Student: Which surface does this minibinder cover on its target, a bacterial DUF1844 domain-containing protein?
Target: MSEQMSKHDQVLLTLVMNLQGSVMVQLGKLADPATGKMARSLDGARYVIDVLEMLQTKCRAETHPEIVTMLDRVVMELQLNYTDEVKKGGDEPEPPVAEDAGDSAKSTPDEPAPEAQA
Starting binder: SSFRDRIKNLDDEDLERMRRFSELAENGDFDKAGEALDEIAATFERLIEEADDEARVTLEFLLSFVKAVKESNDESSYETAANFLPMFILLIRA

Predicted complex (target, then binder):
């Protein structure tokens, strides 16, 4: 296992740090360092997490193993944070009741309420 | 030149502070984690004064991040930030 990082490994690490920060801002956990403003956007956080997952998948074979390990941890932690923020009903609370099976018509997993609280 | 050579002005004590921050944040000692972040911010400010252009970009990004986490000053921000410093340490070891 090589302990030396290539220039591309170093650039990838920097990119991952930037993307992780962008997710934290969009989850509403940090003010944007460039603007000083809070900007909660769960759709935006989801997109950046998808980018990190893409990097995780496409870069694995040619990336220093320690960076792969860190990226795996970062992605998992951000996914958990995203799910937690969605559960809180963030700024996009209009959950379609359709989470129940997405049209399979087996929608009574005990979730009958057409509450439409949003 | 190697990124390590540009950042090696970090001494072992500074690196230990960064590891301790992650440990404190994971253990829920957020008051102490915040104090460690203040010291880490001061370390980054000091290093930026001596950094070349490539190292400065990374250090300024890290400093901005640490400051934003400190301004938010909540448990989830500290826990999330605990991932940033290990990545920086890994970059130093490159």
């Amino acid at each position: 296992m090589s302990e030396q990082m290539s220039k591309h490994d170093q650039v990838l690490l920097t990119l991952v740090m930037n993307l992780q920060g962008s997710v934290m801002v969009q989850l509403g956990k940090l003010a944007d360092p460039a603007t000083g403003k809070m900007a909660r956007s769960l759709d935006g956080a989801r997109y950046v997490i998808d980018v990190l997952e893409m990097l995780q998948t496409k870069c694995r074979a040619e990336t220093h193993p320690e960076i792969v390990t860190m990226l795996d941890r970062v992605v998992m932690e951000l996914q958990l944070n995203y799910t937690d923020e969605v559960k809180k009903g963030g700024d996009e609370p209009e959950p379609p009741v359709a989470e129940d099976a997405g049209d399979s018509a087996k929608s009574t997993p005990d979730e009958p309420a057409p509450e439409a609280q949003a | 030149s190697s990124f390590r050579d540009r950042i090696k002005n970090l001494d072992d004590e500074d690196l230990e502070r960064m590891r301790r921050f992650s440990e404190l944040a994971e253990n829920g000692d957020f008051d102490k984690a915040g104090e460690a972040l203040d010291e880490i911010a001061a370390t980054f400010e000091r290093l930026i004064e001596e950094a070349d252009d490539e190292a400065r970009v990374t250090l300024e990004f890290l400093l901005s991040f640490v400051k934003a986490v400190k301004e938010s000053n909540d448990e989830s921000s500290y826990e999330t930030a605990a991932n940033f410093l290990p990545m920086f340490i890994l970059l130093i070891r490159a």

Tutor: It covers a helical face and a neighboring loop. The target's L13, V16, M17, M70 and V74 form a nonpolar patch, bordered by Q20, E66, R73 and E77, while the loop carries K29, L30 and P33. The binder meets them with helices 4 and 5. All structures here are modeled, so every effect on binding is a prediction rather than a measurement.

Student: What does M87→D do in the binder's helix 5?

Tutor: Predicted binding is about unchanged. Methionine lies across the target's L13, V16, M17, M70 and V74. Aspartate keeps only M17 and M70 but forms a salt bridge with target R73, while binder L62 picks up M17. These gains may offset the lost nonpolar contact. The starting design remains the incumbent.

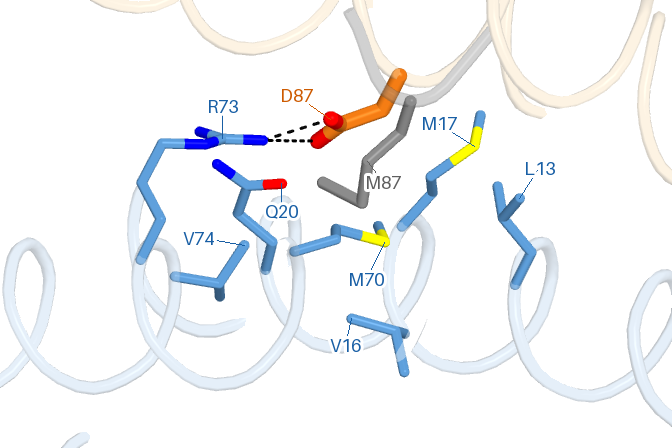
M87→D near target L13, M17, M70 and R73, with the old side chain gray, the new one orange and target residues blue. These views use one predicted model apiece and draw its polar contacts as dashes; only those that persist from model to model count as bonds in the text.

Student: And L90→Y, a turn further along?

Tutor: This mutant is expected to be a weaker binder. Leucine sits among the target's M5, L13, E66 and M70. With tyrosine there is no reliable bound arrangement to inspect, so crowding by the ring is only a guess.

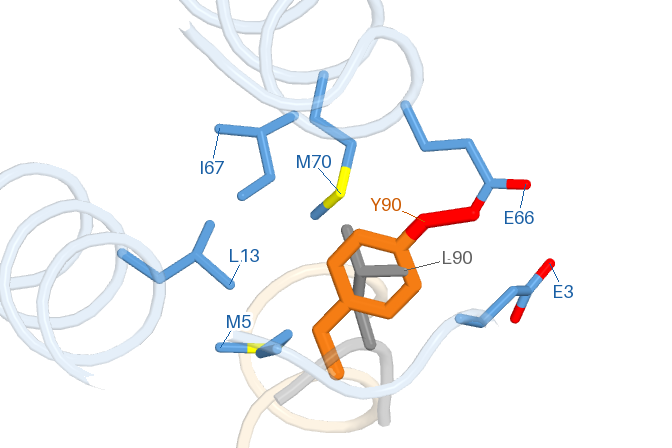
L90→Y with target M5, L13, E66 and M70.

Student: How about F84→S/L90→I?

Tutor: Binding is predicted to stay much the same, so the incumbent stands. Phenylalanine rests against the target's M17 and Q20, whereas serine hydrogen-bonds to Q20. Isoleucine keeps leucine's partners except L13, and binder S72 gains a hydrogen bond to the backbone of target A31. Polar gains may balance nonpolar losses.

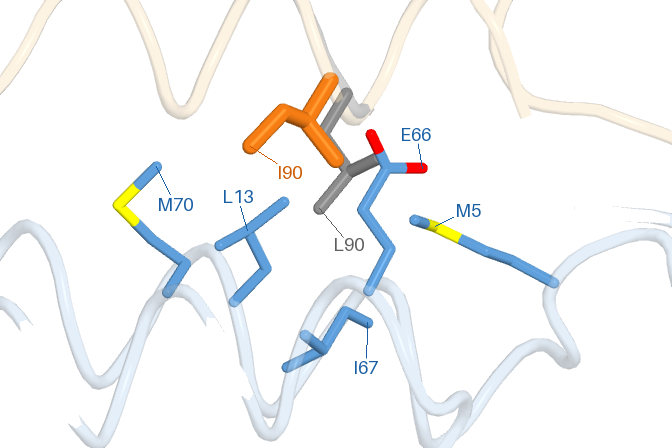
L90→I beside target M5, L13, E66 and M70.

Student: What happens with F88→H, also in helix 5?

Tutor: It is predicted to bind more weakly. Phenylalanine only grazes target M17, and the histidine mutant has no dependable placement on the target. The contacts explain little, though a more polar ring might unsettle the binder's own packing.

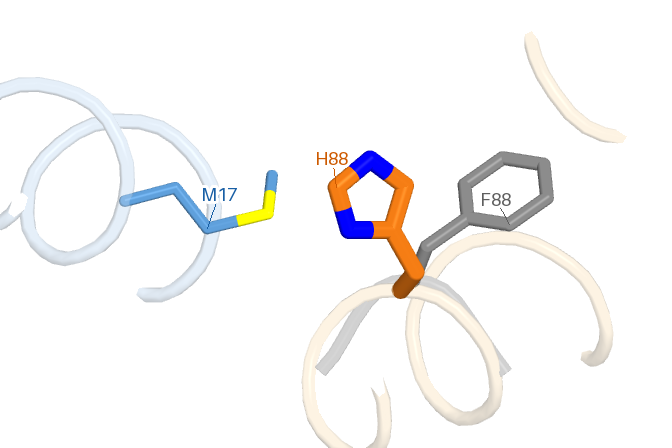
F88→H next to target M17.

Student: What about S77→V/P86→S, in the same helix?

Tutor: This mutant is expected to be a much stronger binder and becomes the incumbent. Position 77 trades a hydrogen bond to the backbone of target K29 for nonpolar contact with that residue. Serine 86 touches target M70, as proline does. Binder S76 gains a hydrogen bond to target N81, and binder T80 meets Q20. Removing proline may relax the helix, but neither mutation can be credited alone.

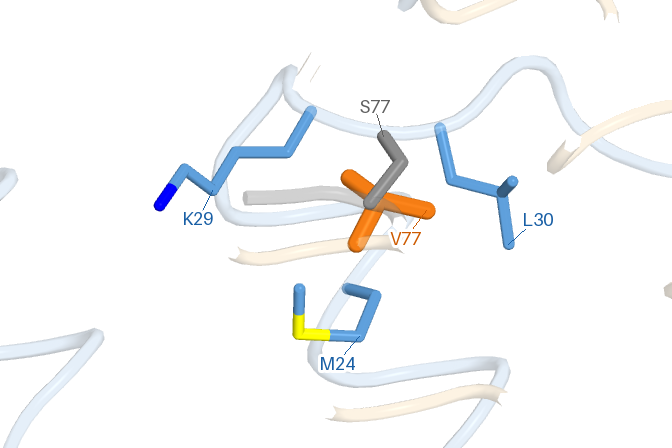
S77→V near target M24, K29 and L30.

Student: How does F61→Y fare, over in helix 4?

Tutor: It is predicted to bind more tightly, and it is carried forward. Phenylalanine contacts target N18, while tyrosine lies against P33 in the target's loop. Aromatic rings stack well on proline, which may account for the gain, though the hydroxyl has no evident hydrogen-bond partner on the target.

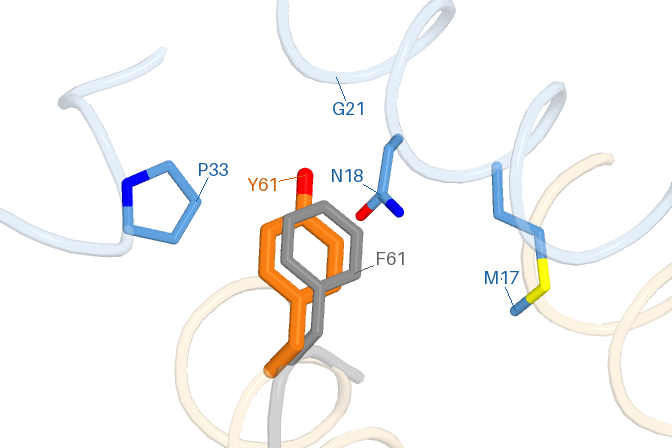
F61→Y with target M17, N18 and P33.

Student: And S64→I/L90→Y?

Tutor: A much weaker binder is expected. Isoleucine touches target P33, as serine does. Tyrosine keeps the target's M5, L13 and E66 and adds I67 and M70, but binder A94 loses Q10. Extra contacts need not mean a better fit. Tyrosine's earlier result makes it a suspect, although isoleucine may share the blame.

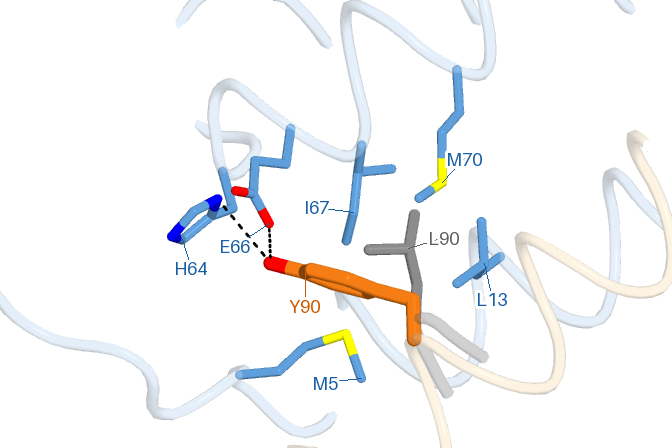
L90→Y among target M5, L13, E66, I67 and M70.

Student: What does M87→Y give?

Tutor: The mutant is predicted to bind more weakly. Tyrosine keeps most of methionine's patch and hydrogen-bonds to target Q20, but loses V74. Although binder Y61 gains M17, the hydrogen bonds from binder S76 to target N81 and from T80 to Q20 disappear. The rigid ring may shift helix 5 where flexible methionine adapts.

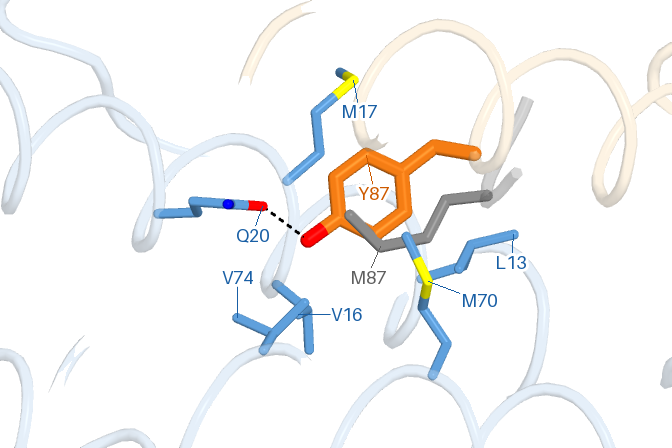
M87→Y beside target L13, V16, M17, Q20 and V74.

Student: How about S76→E/M87→G?

Tutor: Here the prediction is a weaker binder. Serine 76 hydrogen-bonds to the target's K29 and N81. Glutamate forms a salt bridge with K29, as does binder D74, but it also approaches the target's negative D84 and E85. Glycine hardly reaches the nonpolar patch, and binder L90 loses L13. Repulsion, an empty space or both could be responsible.

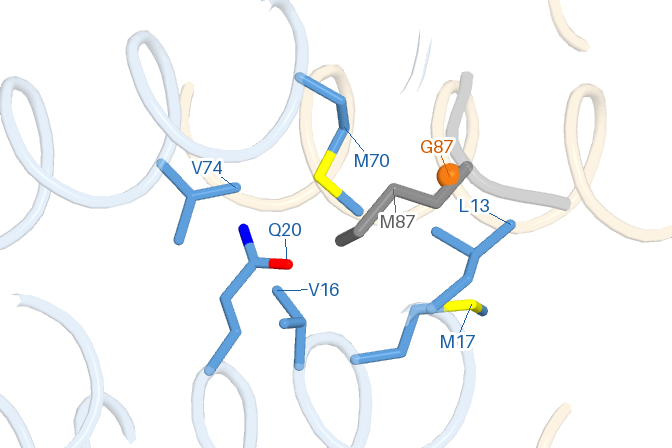
M87→G with target L13, V16, M17, M70 and V74.

Student: What happens with S64→A in helix 4?

Tutor: It is expected to be a stronger binder and takes over as the incumbent. Both side chains touch target P33, but a methyl group plausibly suits that nonpolar ring better, and alanine favors helices. Binder F65 now reaches P33 too, while L90 loses target M5.

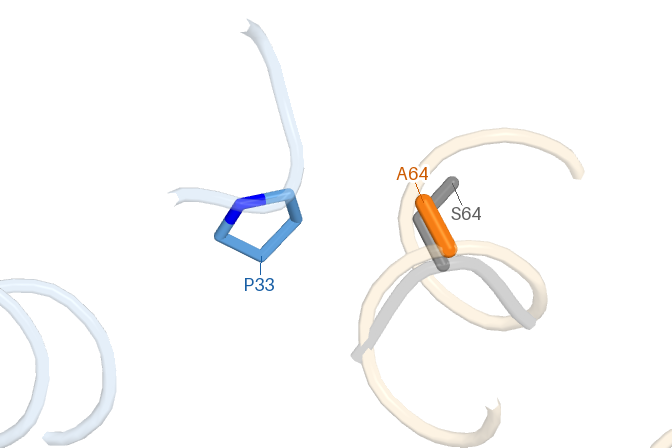
S64→A beside target P33.

Student: And E54→I, earlier in that helix?

Tutor: No real change in binding is predicted. Neither glutamate nor isoleucine makes lasting contact with the target, so the new nonpolar surface has no apparent use. The incumbent keeps E54.

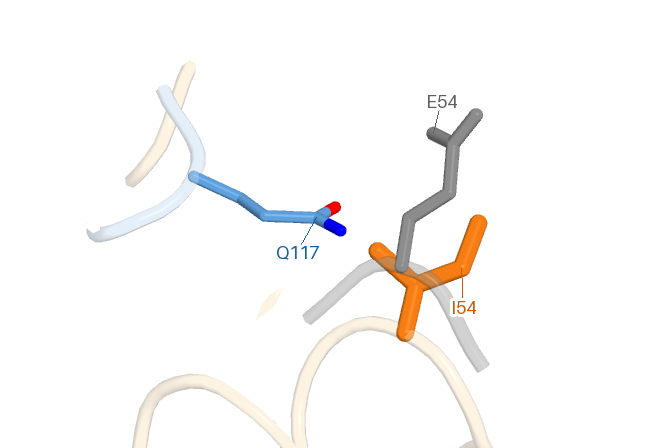
E54→I with target Q117.

Student: What about A64→L?

Tutor: That mutant is predicted to bind more weakly. Leucine still touches target P33, and binder L90 regains M5, so no lost contact explains it. With alanine ahead of both serine and leucine, I infer that this spot prefers something small as well as nonpolar.

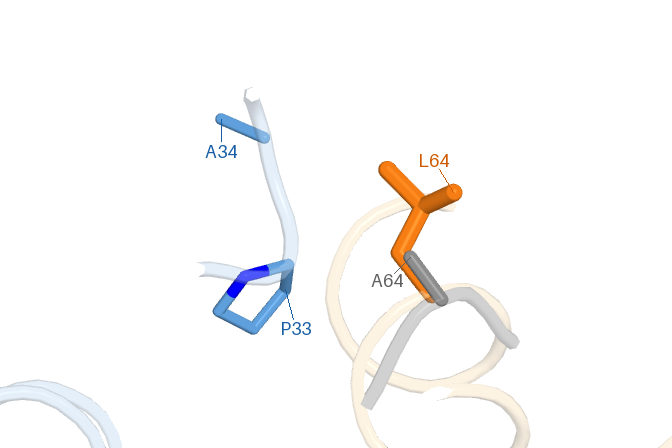
A64→L near target P33 and A34.

Student: How does E60→G/N83→V fare?

Tutor: It is predicted to bind more tightly, making it the new incumbent. Position 60 has no persistent target contact with either residue. In helix 5, asparagine 83 hydrogen-bonds to target E77, whereas valine leans on R73, whose side chain has a nonpolar stretch. Binder L90 also recovers M5. Valine offers the more visible explanation, but an indirect effect of glycine remains possible.

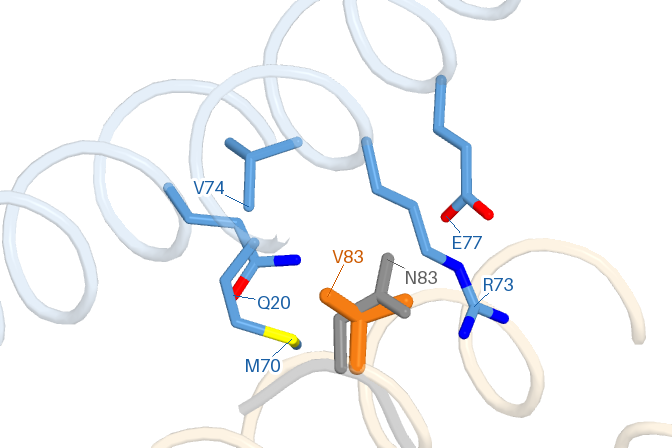
N83→V among target M70, R73, V74 and E77.

Student: What does M87→S do?

Tutor: This is expected to be a much weaker binder. Serine keeps the target's M17 and M70 but gives up L13, V16 and V74. Binder V83 and S86 pick up V74 and M70, apparently without making up the loss. Aspartate sheds the same contacts in the starting design, but it has a salt bridge that serine cannot form.

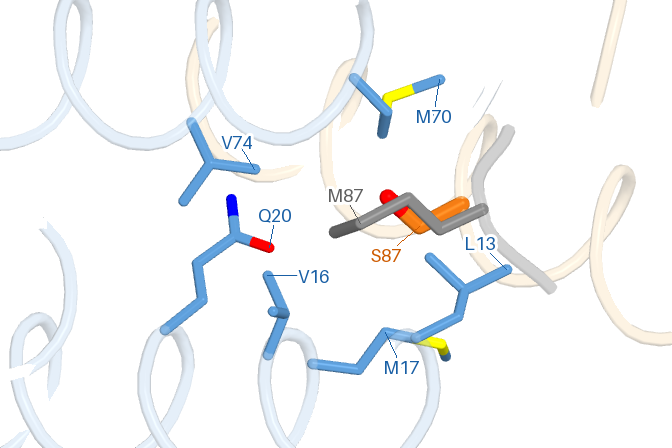
M87→S with target L13, V16, M17, M70 and V74.

Student: And Y61→V/A94→L?

Tutor: The pair is predicted to bind more weakly. Valine scarcely reaches target P33, where tyrosine rests its ring. At the binder's tail, leucine keeps alanine's contact with target M5 but loses Q10. Binder R93 gains a salt bridge with target E66, which seems insufficient. Either mutation could carry the cost.

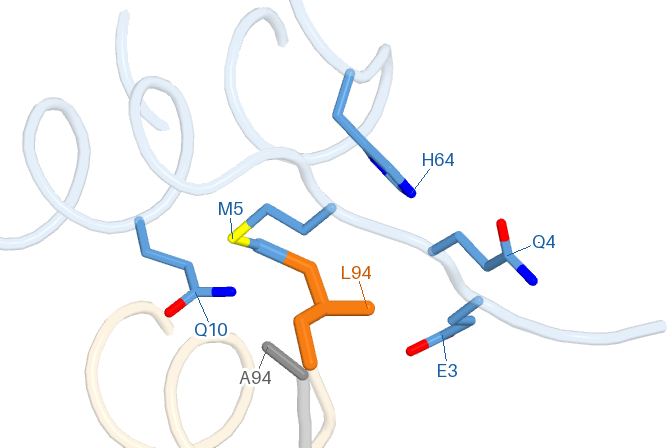
A94→L near target M5 and Q10.

Student: What about A68→E in helix 4?

Tutor: A weaker binder is expected. Alanine sits against target L30. Glutamate touches both L30 and A31, but it brings a charge to a nonpolar part of the loop without forming a salt bridge. Shedding its surrounding water probably costs more than the added contact returns.

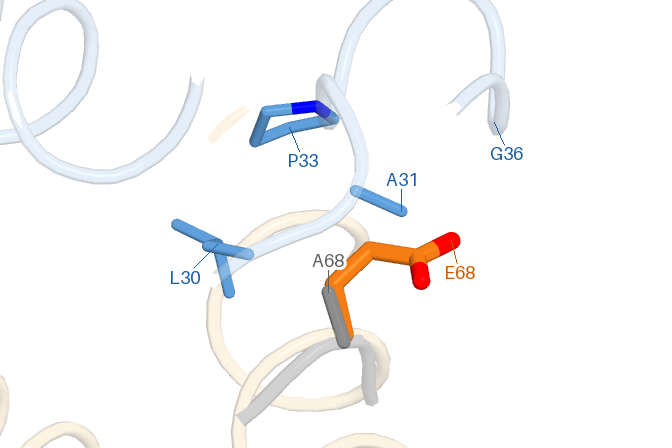
A68→E beside target L30, A31 and P33.

Student: How does S76→L turn out?

Tutor: It is predicted to bind more weakly. Serine's hydrogen bonds to the target's K29 and N81 give way to leucine resting against N81 and D84. Binder D74 nears the like charge of target D84, and binder F65 loses P33. Binder V77 gains M24 and T80 bonds to N81, yet this polar corner seems better served by serine.

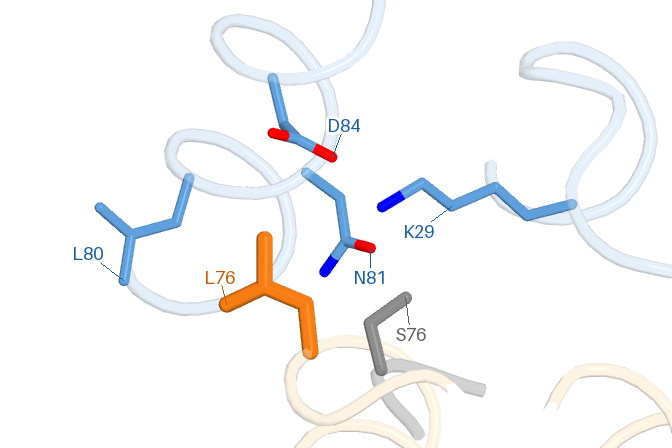
S76→L with target K29, N81 and D84.

Student: Which design comes out best overall?

Tutor: The incumbent carrying E60→G/F61→Y/S64→A/S77→V/N83→V/P86→S. It is expected to be a much stronger binder than the starting design, and its interface is modeled with confidence.
Final binder: SSFRDRIKNLDDEDLERMRRFSELAENGDFDKAGEALDEIAATFERLIEEADDEARVTLGYLLAFVKAVKESNDESVYETAAVFLSMFILLIRA

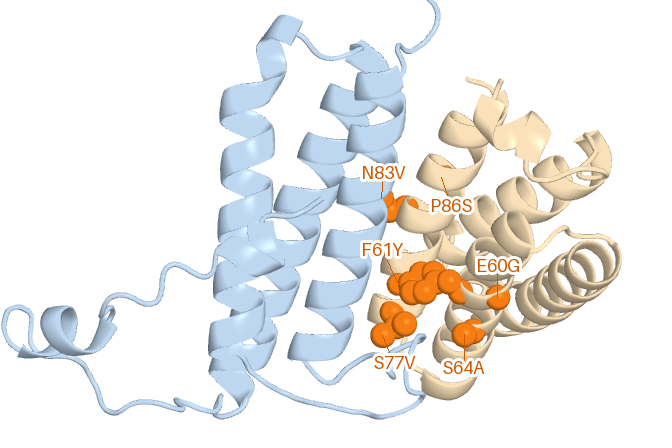
The whole final complex, with the target pale blue, the binder pale orange and side chains that differ from the start as orange spheres.

Student: So what does this target want from a binder?

Tutor: The predictions favor a long, flexible, nonpolar side chain at binder position 87, with methionine spanning the target's L13, V16, M17, M70 and V74. Aspartate holds level only in the starting design, where it reaches R73. Around that center, binder F84 and F88 meet M17, while L90 and L91 cover L13 and its surroundings.

At the target's loop, they favor tyrosine at binder position 61 and alanine at 64 against P33, with F65 and a small, uncharged residue at 68 against L30. Serine at 76 supplies hydrogen bonds to the target's K29 and N81, and binder D74 and E26 form salt bridges with K29 and R73. Valines at 77 and 83, serine at 86 and glycine at 60 are favored too, though only as parts of paired mutations.

The predictions argue against serine or tyrosine at binder position 87, tyrosine at 90, histidine at 88, bulk at 64, glutamate at 68 and leucine at 76. Less certainly, they also discourage placing negative charge near the target's D84 and E85.